Side-chain changes in a nanobody against a bacterial thioredoxin-like protein

The target, a bacterial protein with a thioredoxin-like fold domain, had the sequence: MSKEVWIIGVDPPCPRCALTRQRVERISKEMSVPLNIRHMIYSDLEAQAFAKSLGKETGTAKHVADKTGIHVDWDHVHAVVANPPSRPEDFDEIDGIARQWSPEMDEAIRHCQQKADSVGILMTPILVVDGQVKHHGSVPSLEQLRSWLV

The starting binder was the nanobody: QVQLVESGGGLVQTGDSLRLSCAASGRTSGIPTMGWFRQAPGKERELVAAIESMFELDYYADFAKGRFTISRDNAKNMLYLRMSSLKPEDTAVYYCAASLVYSPISDIEAYGYWGQGTQVTVSS

Here is the predicted structure of the unmutated complex.
């Protein structure tokens, strides 16, 4: 019995979407649990229709900031991604653009993540497991992912 | 490698609109950041507008706000700049640029790929 896993993000995948996907794929292999993994673009009609069925819309941190008036220092966010101040615990297990992720990247947009629900936005990256939104707006930890996928 | 080819420049009159296009090729995946720069005679190259894929954030230089619109079509690997209410001071060579890394969007040094440019001339 396989789980349906959707990772709803941006195109091309950003460091956050890429890391989320790599962690999900690695957990699937480690546990020998078959997952049907789909990467979806947040602005595609299918992703929008899913969010609408929950009374919400999909968006990025920019969309949340615009709707809430939260100030985000985007130059700081881009600088953190360009030169990550720290590494995640699984850095040696990740590849490519996902290596530009750091906890500081998600912290820099934390206020947007915290307010996304209040403005009706599922914020990328969005993790959906068997039709249920498990998480949105940051990269879930390995511990969180194991709890949702097992 | 990425190759960028601009089109859509030309001679127009003050108040006219113009749409520049940039076709990107040589890469099968999307491009993290793309932007438009311009260089007038005797001036340094300056950012006009840029768009990045991580948050779909766009940026406009002050002179472009309210008059210019950047957009991209990732399926076609196209970048666009719609310019309206053109003024003689907008006369310049307009360049499409791309970065394959994420960096501050205004950092011209991060844009590693450039087109040959397209001339826009706005007569009074």
């Amino acid at each position: 019995m396989s789980k349906e896993v959707w990772i709803i993000g941006v195109d091309p995948p950003c460091p956050r979407c890429a890391l989320t996907r790599q962690r999900v794929e690695r957990i699937s292999k480690e546990m020998s649990v078959p997952l049907n993994i789909r990467h979806m673009i947040y602005s595609d009609l299918e992703a929008q229709a899913f969010a609408k069925s929950l009374g919400k819309e999909t968006g990025t941190a920019k969309h949340v900031a615009d709707k809430t008036g939260i100030h985000v220092d985007w130059d700081h966010v881009h600088a953190v991604v360009a030169n990550p101040p720290s590494r995640p615990e699984d850095f040696d297990e990740i590849d490519g653009i996902a290596r530009q992720w750091s906890p500081e990247m998600d912290e820099a947009i934390r206020h947007c993540q915290q307010k996304a629900d209040s403005v009706g936005i599922l914020m990328t990256p969005i993790l959906v497991v068997d039709g249920q939104v498990k998480h949105h707006g940051s990269v879930p930890s390995l511990e969180q992912l194991r709890s949702w996928l097992v | 490698q990425v190759q960028l080819v601009e089109s859509g420049g030309g001679l127009v009159q003050t108040g006219d609109s113009l749409r520049l296009s940039c076709a990107a090729s040589g890469r099968t995946s999307g491009i993290p950041t793309m932007g438009w720069f311009r260089q007038a005679p005797g001036k340094e190259r300056e950012l006009v507008a840029a768009i990045e894929s991580m948050f779909e954030l766009d940026y406009y230089a002050d002179f472009a706000k309210g008059r210019f619109t950047i957009s991209r079509d990732n399926a076609k690997n196209m970048l666009y700049l719609r310019m309206s209410s053109l003024k003689p001071e907008d006369t310049a060579v307009y360049y499409c640029a791309a970065s394959l890394v994420y960096s501050p969007i205004s950092d011209i040094e991060a844009y590693g790929y450039w087109g040959q440019g397209t001339q826009v001339t706005v007569s009074s």

Residues are numbered sequentially along each chain, without an antibody numbering scheme. The site on the target combined loop residues, among them V10, D11, P12, C14, Y42 and T60, with helical residues including P15, R16, A61, K62, W74, V77, H78, V81, I97, M105 and I109. The nanobody initially met it chiefly through CDR2. All structures and binding outcomes were computed, not measured. Each step altered the best design so far, the incumbent, and was compared with it.

1. The first change was F55I in CDR2. The phenylalanine had rested against target A61, W74, V77 and I109, with its backbone hydrogen-bonded to T60. Binding was predicted to deteriorate sharply. Isoleucine retained only the contact with target W74, suggesting that a short, branched side chain could not fill the space occupied by the ring, despite being hydrophobic.

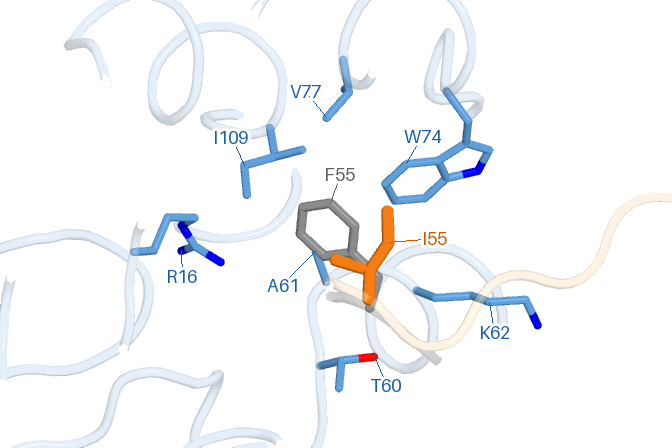
F55I beside target T60, A61, W74, V77 and I109, with the old side chain gray, the new one orange and target residues blue. The close-ups each come from a single predicted structure, whose polar contacts are dashed; a bond that most other predictions lack is treated as absent in the text.

2. E52D in CDR2 was combined with S103F in CDR3. E52 had lain against target H78, while S103 grazed H78 and A82. The modelled binder held the target less firmly. D52 made no stable contact, F103 remained peripheral, and F55 lost its hydrogen bond to target T60, although binder P32 gained a contact with target P12. The shorter acid may have fallen short of the histidine, but neither change was tested alone.

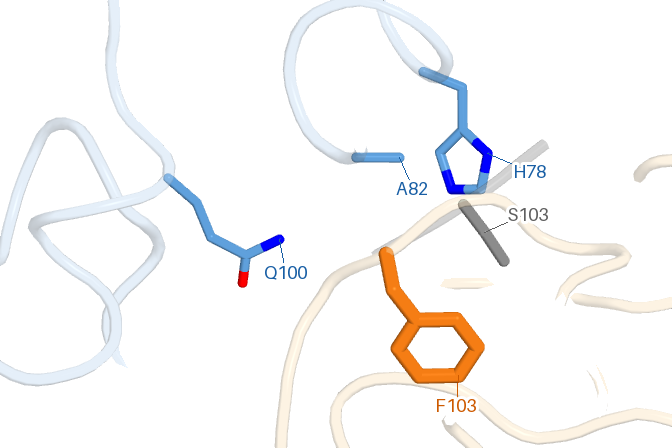
S103F with target H78, A82 and Q100.

3. F55N and E56R replaced the ring lying against target W74 and the glutamate hydrogen-bonded to target Y42. Predicted affinity fell far below the incumbent's, and the binder could not be placed reliably. A polar amide among hydrophobic residues and a reversed charge beside it were both plausible causes.

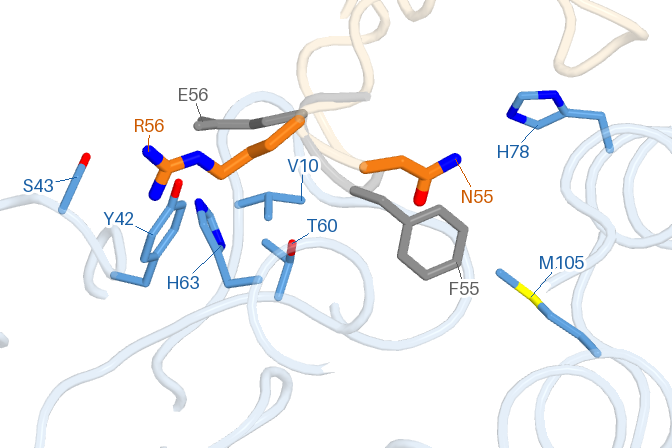
F55N and E56R, laid onto the earlier design's pose, near target Y42, T60 and H63.

4. This step paired E56L with I105D in CDR3. E56 had both touched and hydrogen-bonded to target Y42, whereas I105 had no consistent partner. By the model's reckoning, the variant was a weaker binder. L56 still lay against the tyrosine but could not accept its hydrogen bond, and D105 only brushed target H78. The missing bond was a likely cost, though the added charge may have contributed.

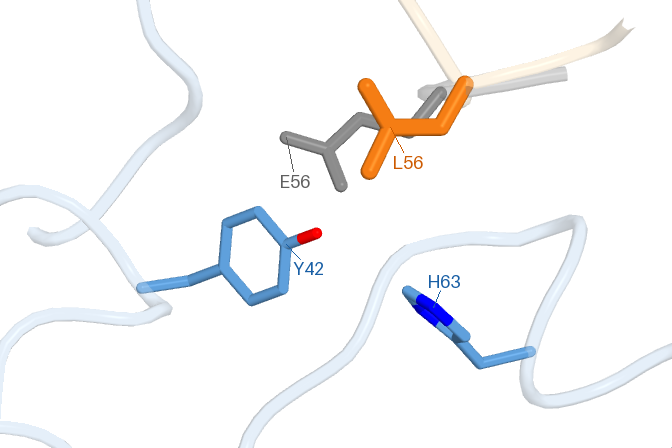
E56L with target Y42 and H63.

5. L57Y altered a CDR2 leucine that had contacted target K62 and W74. Recognition of the target was predicted to improve, and the variant became the incumbent. Y57 lay against target W74 and H78, while F55 gained side-chain contact with target T60. A broad ring probably complemented this aromatic surface better than leucine had.

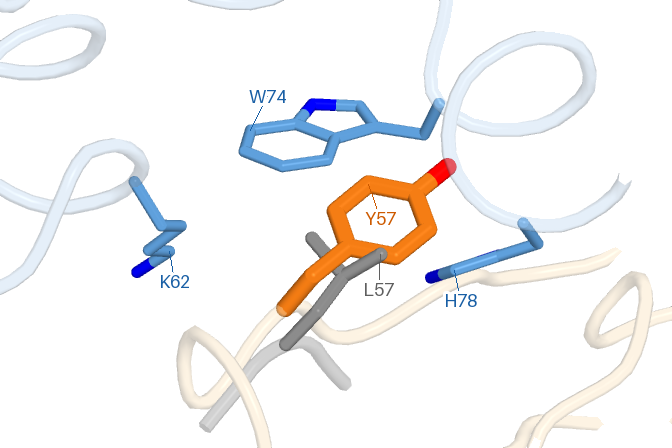
L57Y with target K62, W74 and H78.

6. M54F replaced the CDR2 methionine resting on target C14 and V81. The computed complex held together less firmly. F54 met target C14, P15 and I97 but left V81. Binder Y102 lost target I97 and formed a hydrogen bond to H78, and F55 lost its packing against target T60. In this background, the rigid ring seemed to be accommodated at its neighbours' expense.

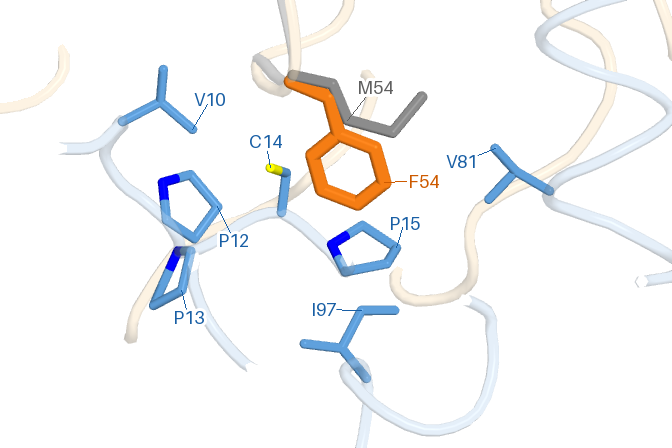
M54F among target C14, P15, V81 and I97.

7. S103T added a methyl group to the serine that grazed target H78 and A82. Predicted affinity showed essentially no departure from the incumbent, which was retained. Threonine touched the same residues just as lightly, as might be expected of a conservative change at the rim.

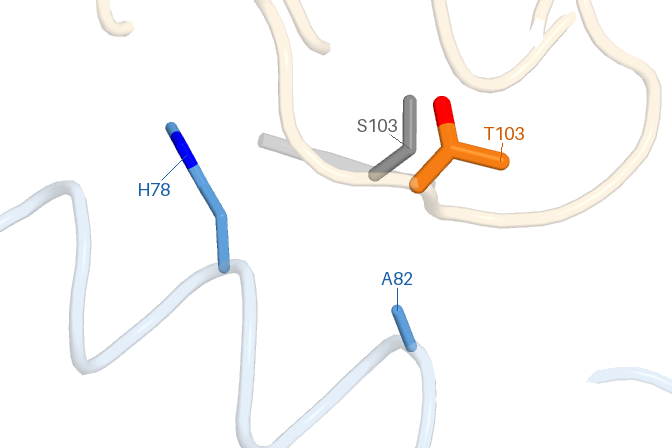
S103T with target H78 and A82.

8. S29F, F55D, E56G and P104L were made together. S29 in CDR1 had brushed target P12, and P104 in CDR3 had lain against target H78 and A79. F55 had occupied the pocket formed by target R16, T60, A61, W74, V77, M105 and I109, and E56 had bonded to target Y42. The model judged the variant a far weaker binder and found no dependable arrangement for the complex. Losing both the ring and the hydrogen bond could account for this, although the four changes were inseparable here.

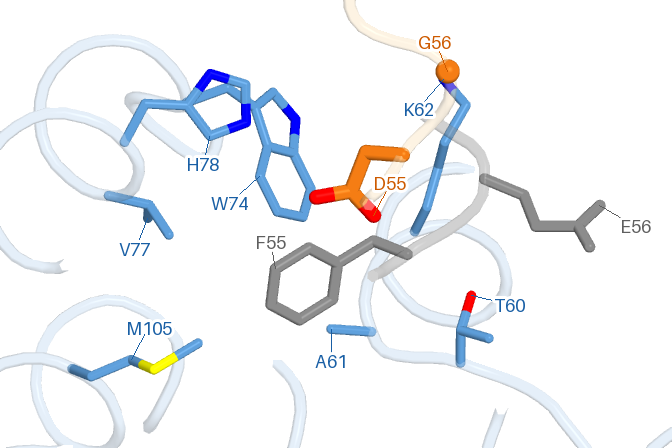
F55D and E56G near target T60, A61, K62, W74 and V77.

9. Y102I exchanged a CDR3 tyrosine that had rested on target P15, V81 and I97. Binding was predicted to continue about unaltered, and the incumbent stood. Isoleucine gave up target P15 but kept V81 and I97, so this patch appeared to need hydrophobic cover more than an aromatic ring.

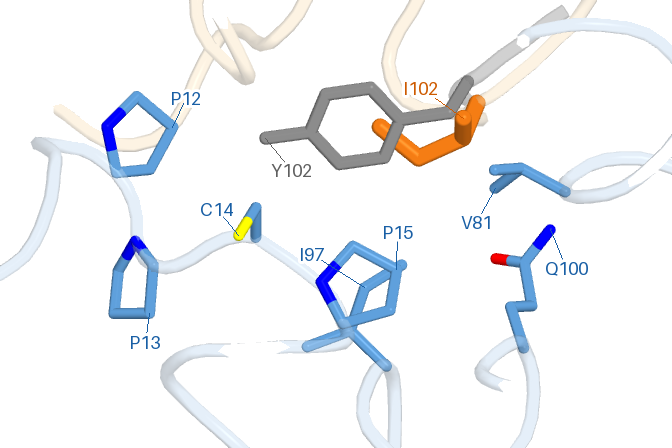
Y102I with target P15, V81 and I97.

10. P32G in CDR1 accompanied E52Q. The proline had made only slight contact with target P12, and the glutamate had lain against target H78. In the model, the binder held the target far less firmly and had no trustworthy position on it. These modest contacts did not explain so large a decline. Glycine may have loosened the loop, or the charge at position 52 may have mattered.

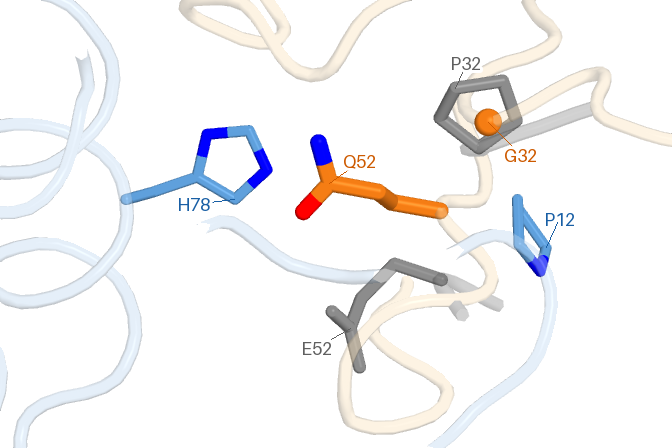
E52Q and P32G with target P12 and H78.

11. E56D and D58E shortened one CDR2 acid and lengthened another. E56 had hydrogen-bonded to target Y42, and D58 had skimmed target K62. Predicted affinity improved, and both changes entered the incumbent. D56 kept the bond and the packing against the tyrosine, while E58 had no lasting contact and Y57 left target H78. The contacts did not explain the gain, though a shorter acid might form the same bond with less loss of flexibility.

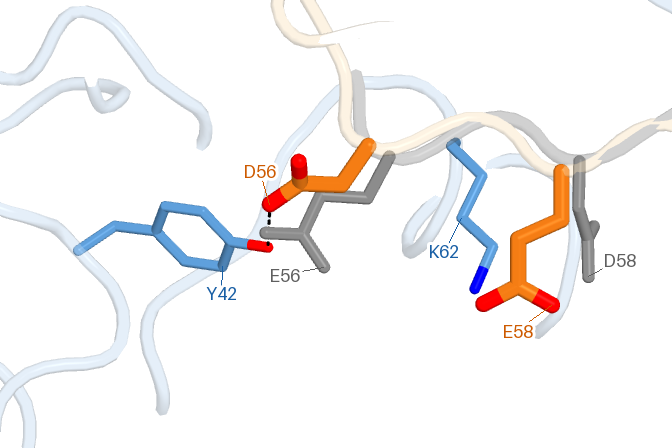
E56D and D58E with target Y42 and K62.

12. F55Y added a hydroxyl to the ring seated among target W74, V77, M105 and I109. By the model's reckoning, this was a much weaker binder. Y55 hydrogen-bonded to target R16 but lost V77, M105, I109 and the backbone bond to T60. D56 also lost its bond to target Y42, and new bonds from Y57 to target D75 and Y102 to target Q100 did not compensate. The hydroxyl probably drew the ring out of its hydrophobic seat.

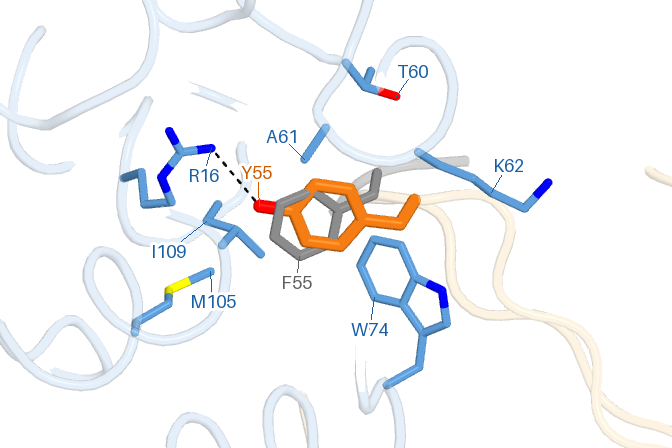
F55Y with target R16, T60, W74, M105 and I109.

13. P32F and T33A in CDR1 were joined by S53Y and M54F in CDR2. Neither CDR1 residue had a steady partner, S53 had grazed target V10, D11 and P12, and M54 had contacted target C14, P15, H78 and V81. Recognition was predicted to improve, and all four changes were carried forward. F32 now lay against target H78, Y53 against P12, and F54 against C14, P15, V81 and I97, while A33 made no stable contact. Binder N74 lost its bond to the target D11 backbone, Y102 left target I97, and I105 left target H78. Since M54F alone had been unfavorable in step 6, its value seemed to depend on its surroundings, with F32 perhaps covering the histidine that methionine had vacated.

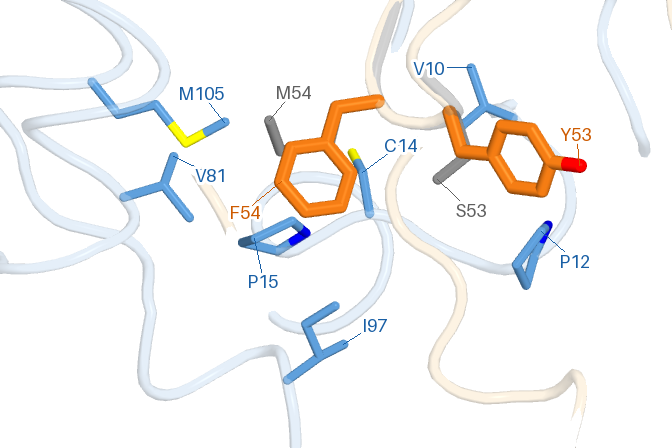
M54F and S53Y with target P12, C14, P15, V81 and I97.

14. F32I and D56A removed the ring on target H78 and the acid bonded to target Y42. The modelled binder held the target much less firmly. I32 found no consistent partner, and A56 merely brushed target Y42, K62 and H63. E52 also lost a hydrogen bond to target H78. Either change could have driven the decline, since each removed a direct interaction.

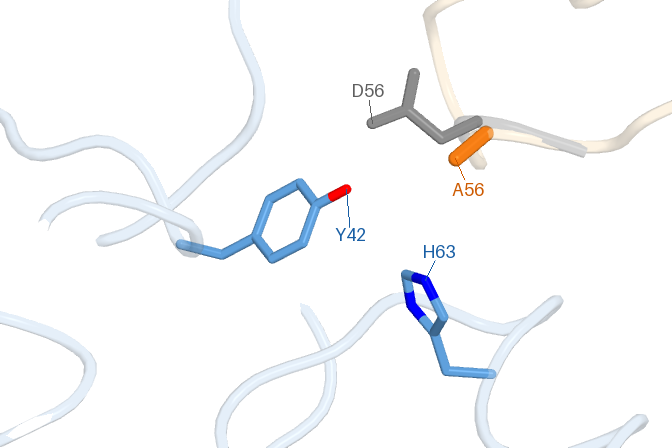
D56A with target Y42 and H63.

15. F32S, F55L, Y57G and Y102L replaced four aromatic residues, which had respectively covered target H78, the pocket beside W74, the K62 and W74 surface, and V81, A82 and Q100. Predicted affinity declined steeply. S32 lost contact, L55 kept only target W74 and I109, and G57 scarcely reached its former partners. L102 kept its contacts and added target I97, so the three shrunken positions in CDR1 and CDR2 were the likelier causes.

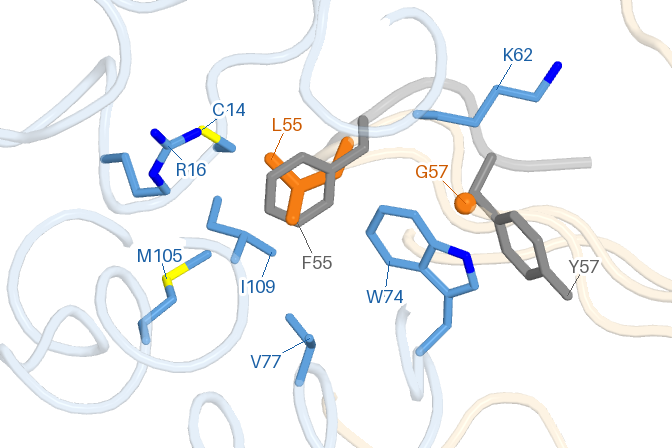
F55L and Y57G with target K62, W74, V77 and I109.

16. F32K, D56G, Y57V and E58T were introduced together. F32 had covered target H78, D56 had bonded to Y42, Y57 had rested on K62 and W74, and E58 had grazed K62. The model rated the variant far weaker. K32 shifted to target I97 and G56 lost the hydrogen bond, while V57 and T58 kept their predecessors' partners. F54 also left target V81, and F55 left V77. As in step 14, losses at positions 32 and 56 may have unsettled the wider interface.

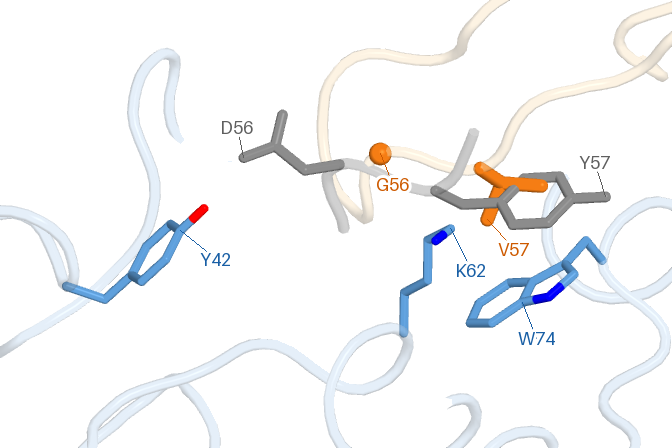
Y57V and D56G with target Y42, K62 and W74.

17. F55D alone replaced the ring lying among target A61, W74, V77, M105 and I109. Recognition was predicted to deteriorate severely, and no reliable binding mode emerged. A small carboxylate would probably leave the pocket unfilled and be costly to strip of water, even with target R16 nearby.

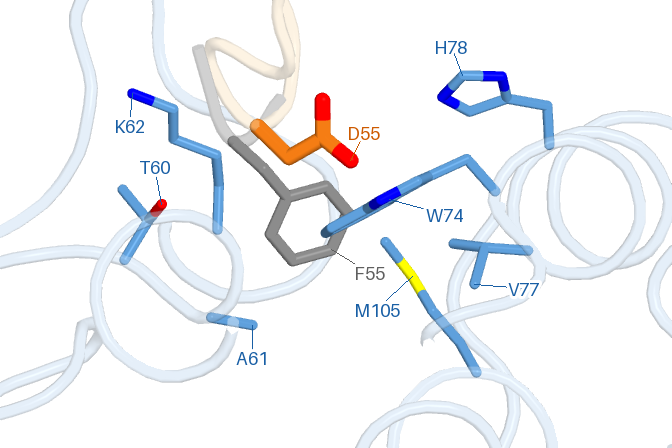
F55D, laid onto the earlier design's pose, near target A61, W74, V77 and M105.

The best design overall was that of step 13, which carried P32F, T33A, S53Y, M54F, E56D, L57Y and D58E. It had a confidently modelled interface and was predicted to bind far better than the starting nanobody. Its sequence was: QVQLVESGGGLVQTGDSLRLSCAASGRTSGIFAMGWFRQAPGKERELVAAIEYFFDYEYYADFAKGRFTISRDNAKNMLYLRMSSLKPEDTAVYYCAASLVYSPISDIEAYGYWGQGTQVTVSS

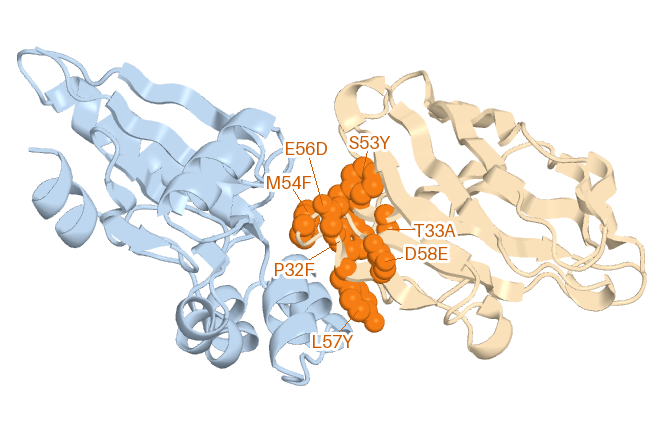
The final complex, with the target pale blue, the binder pale orange and side chains differing from the start as orange spheres.

The predictions favored an interface centred on CDR2, with phenylalanine at binder position 55 filling the pocket lined by target W74, V77, M105 and I109. Beside it, they favored an acid at 56 to accept a hydrogen bond from target Y42, tyrosine at 57 against target W74, and glutamate at 52 against target H78. Aromatic residues at 32, 53 and 54, covering target H78, P12 and the C14 to P15 patch respectively, were favored as a group together with A33. Framework R72 and N74 added hydrogen bonds to target D11. Position 102 accepted either tyrosine or isoleucine against target V81, and 103 either serine or threonine.

The predictions argued most strongly against replacing F55, since even tyrosine fared badly. They also disfavored phenylalanine at 54 without its accompanying changes, and every variant that gave up the acid at 56 or the ring at 32, although those losses were never tested singly.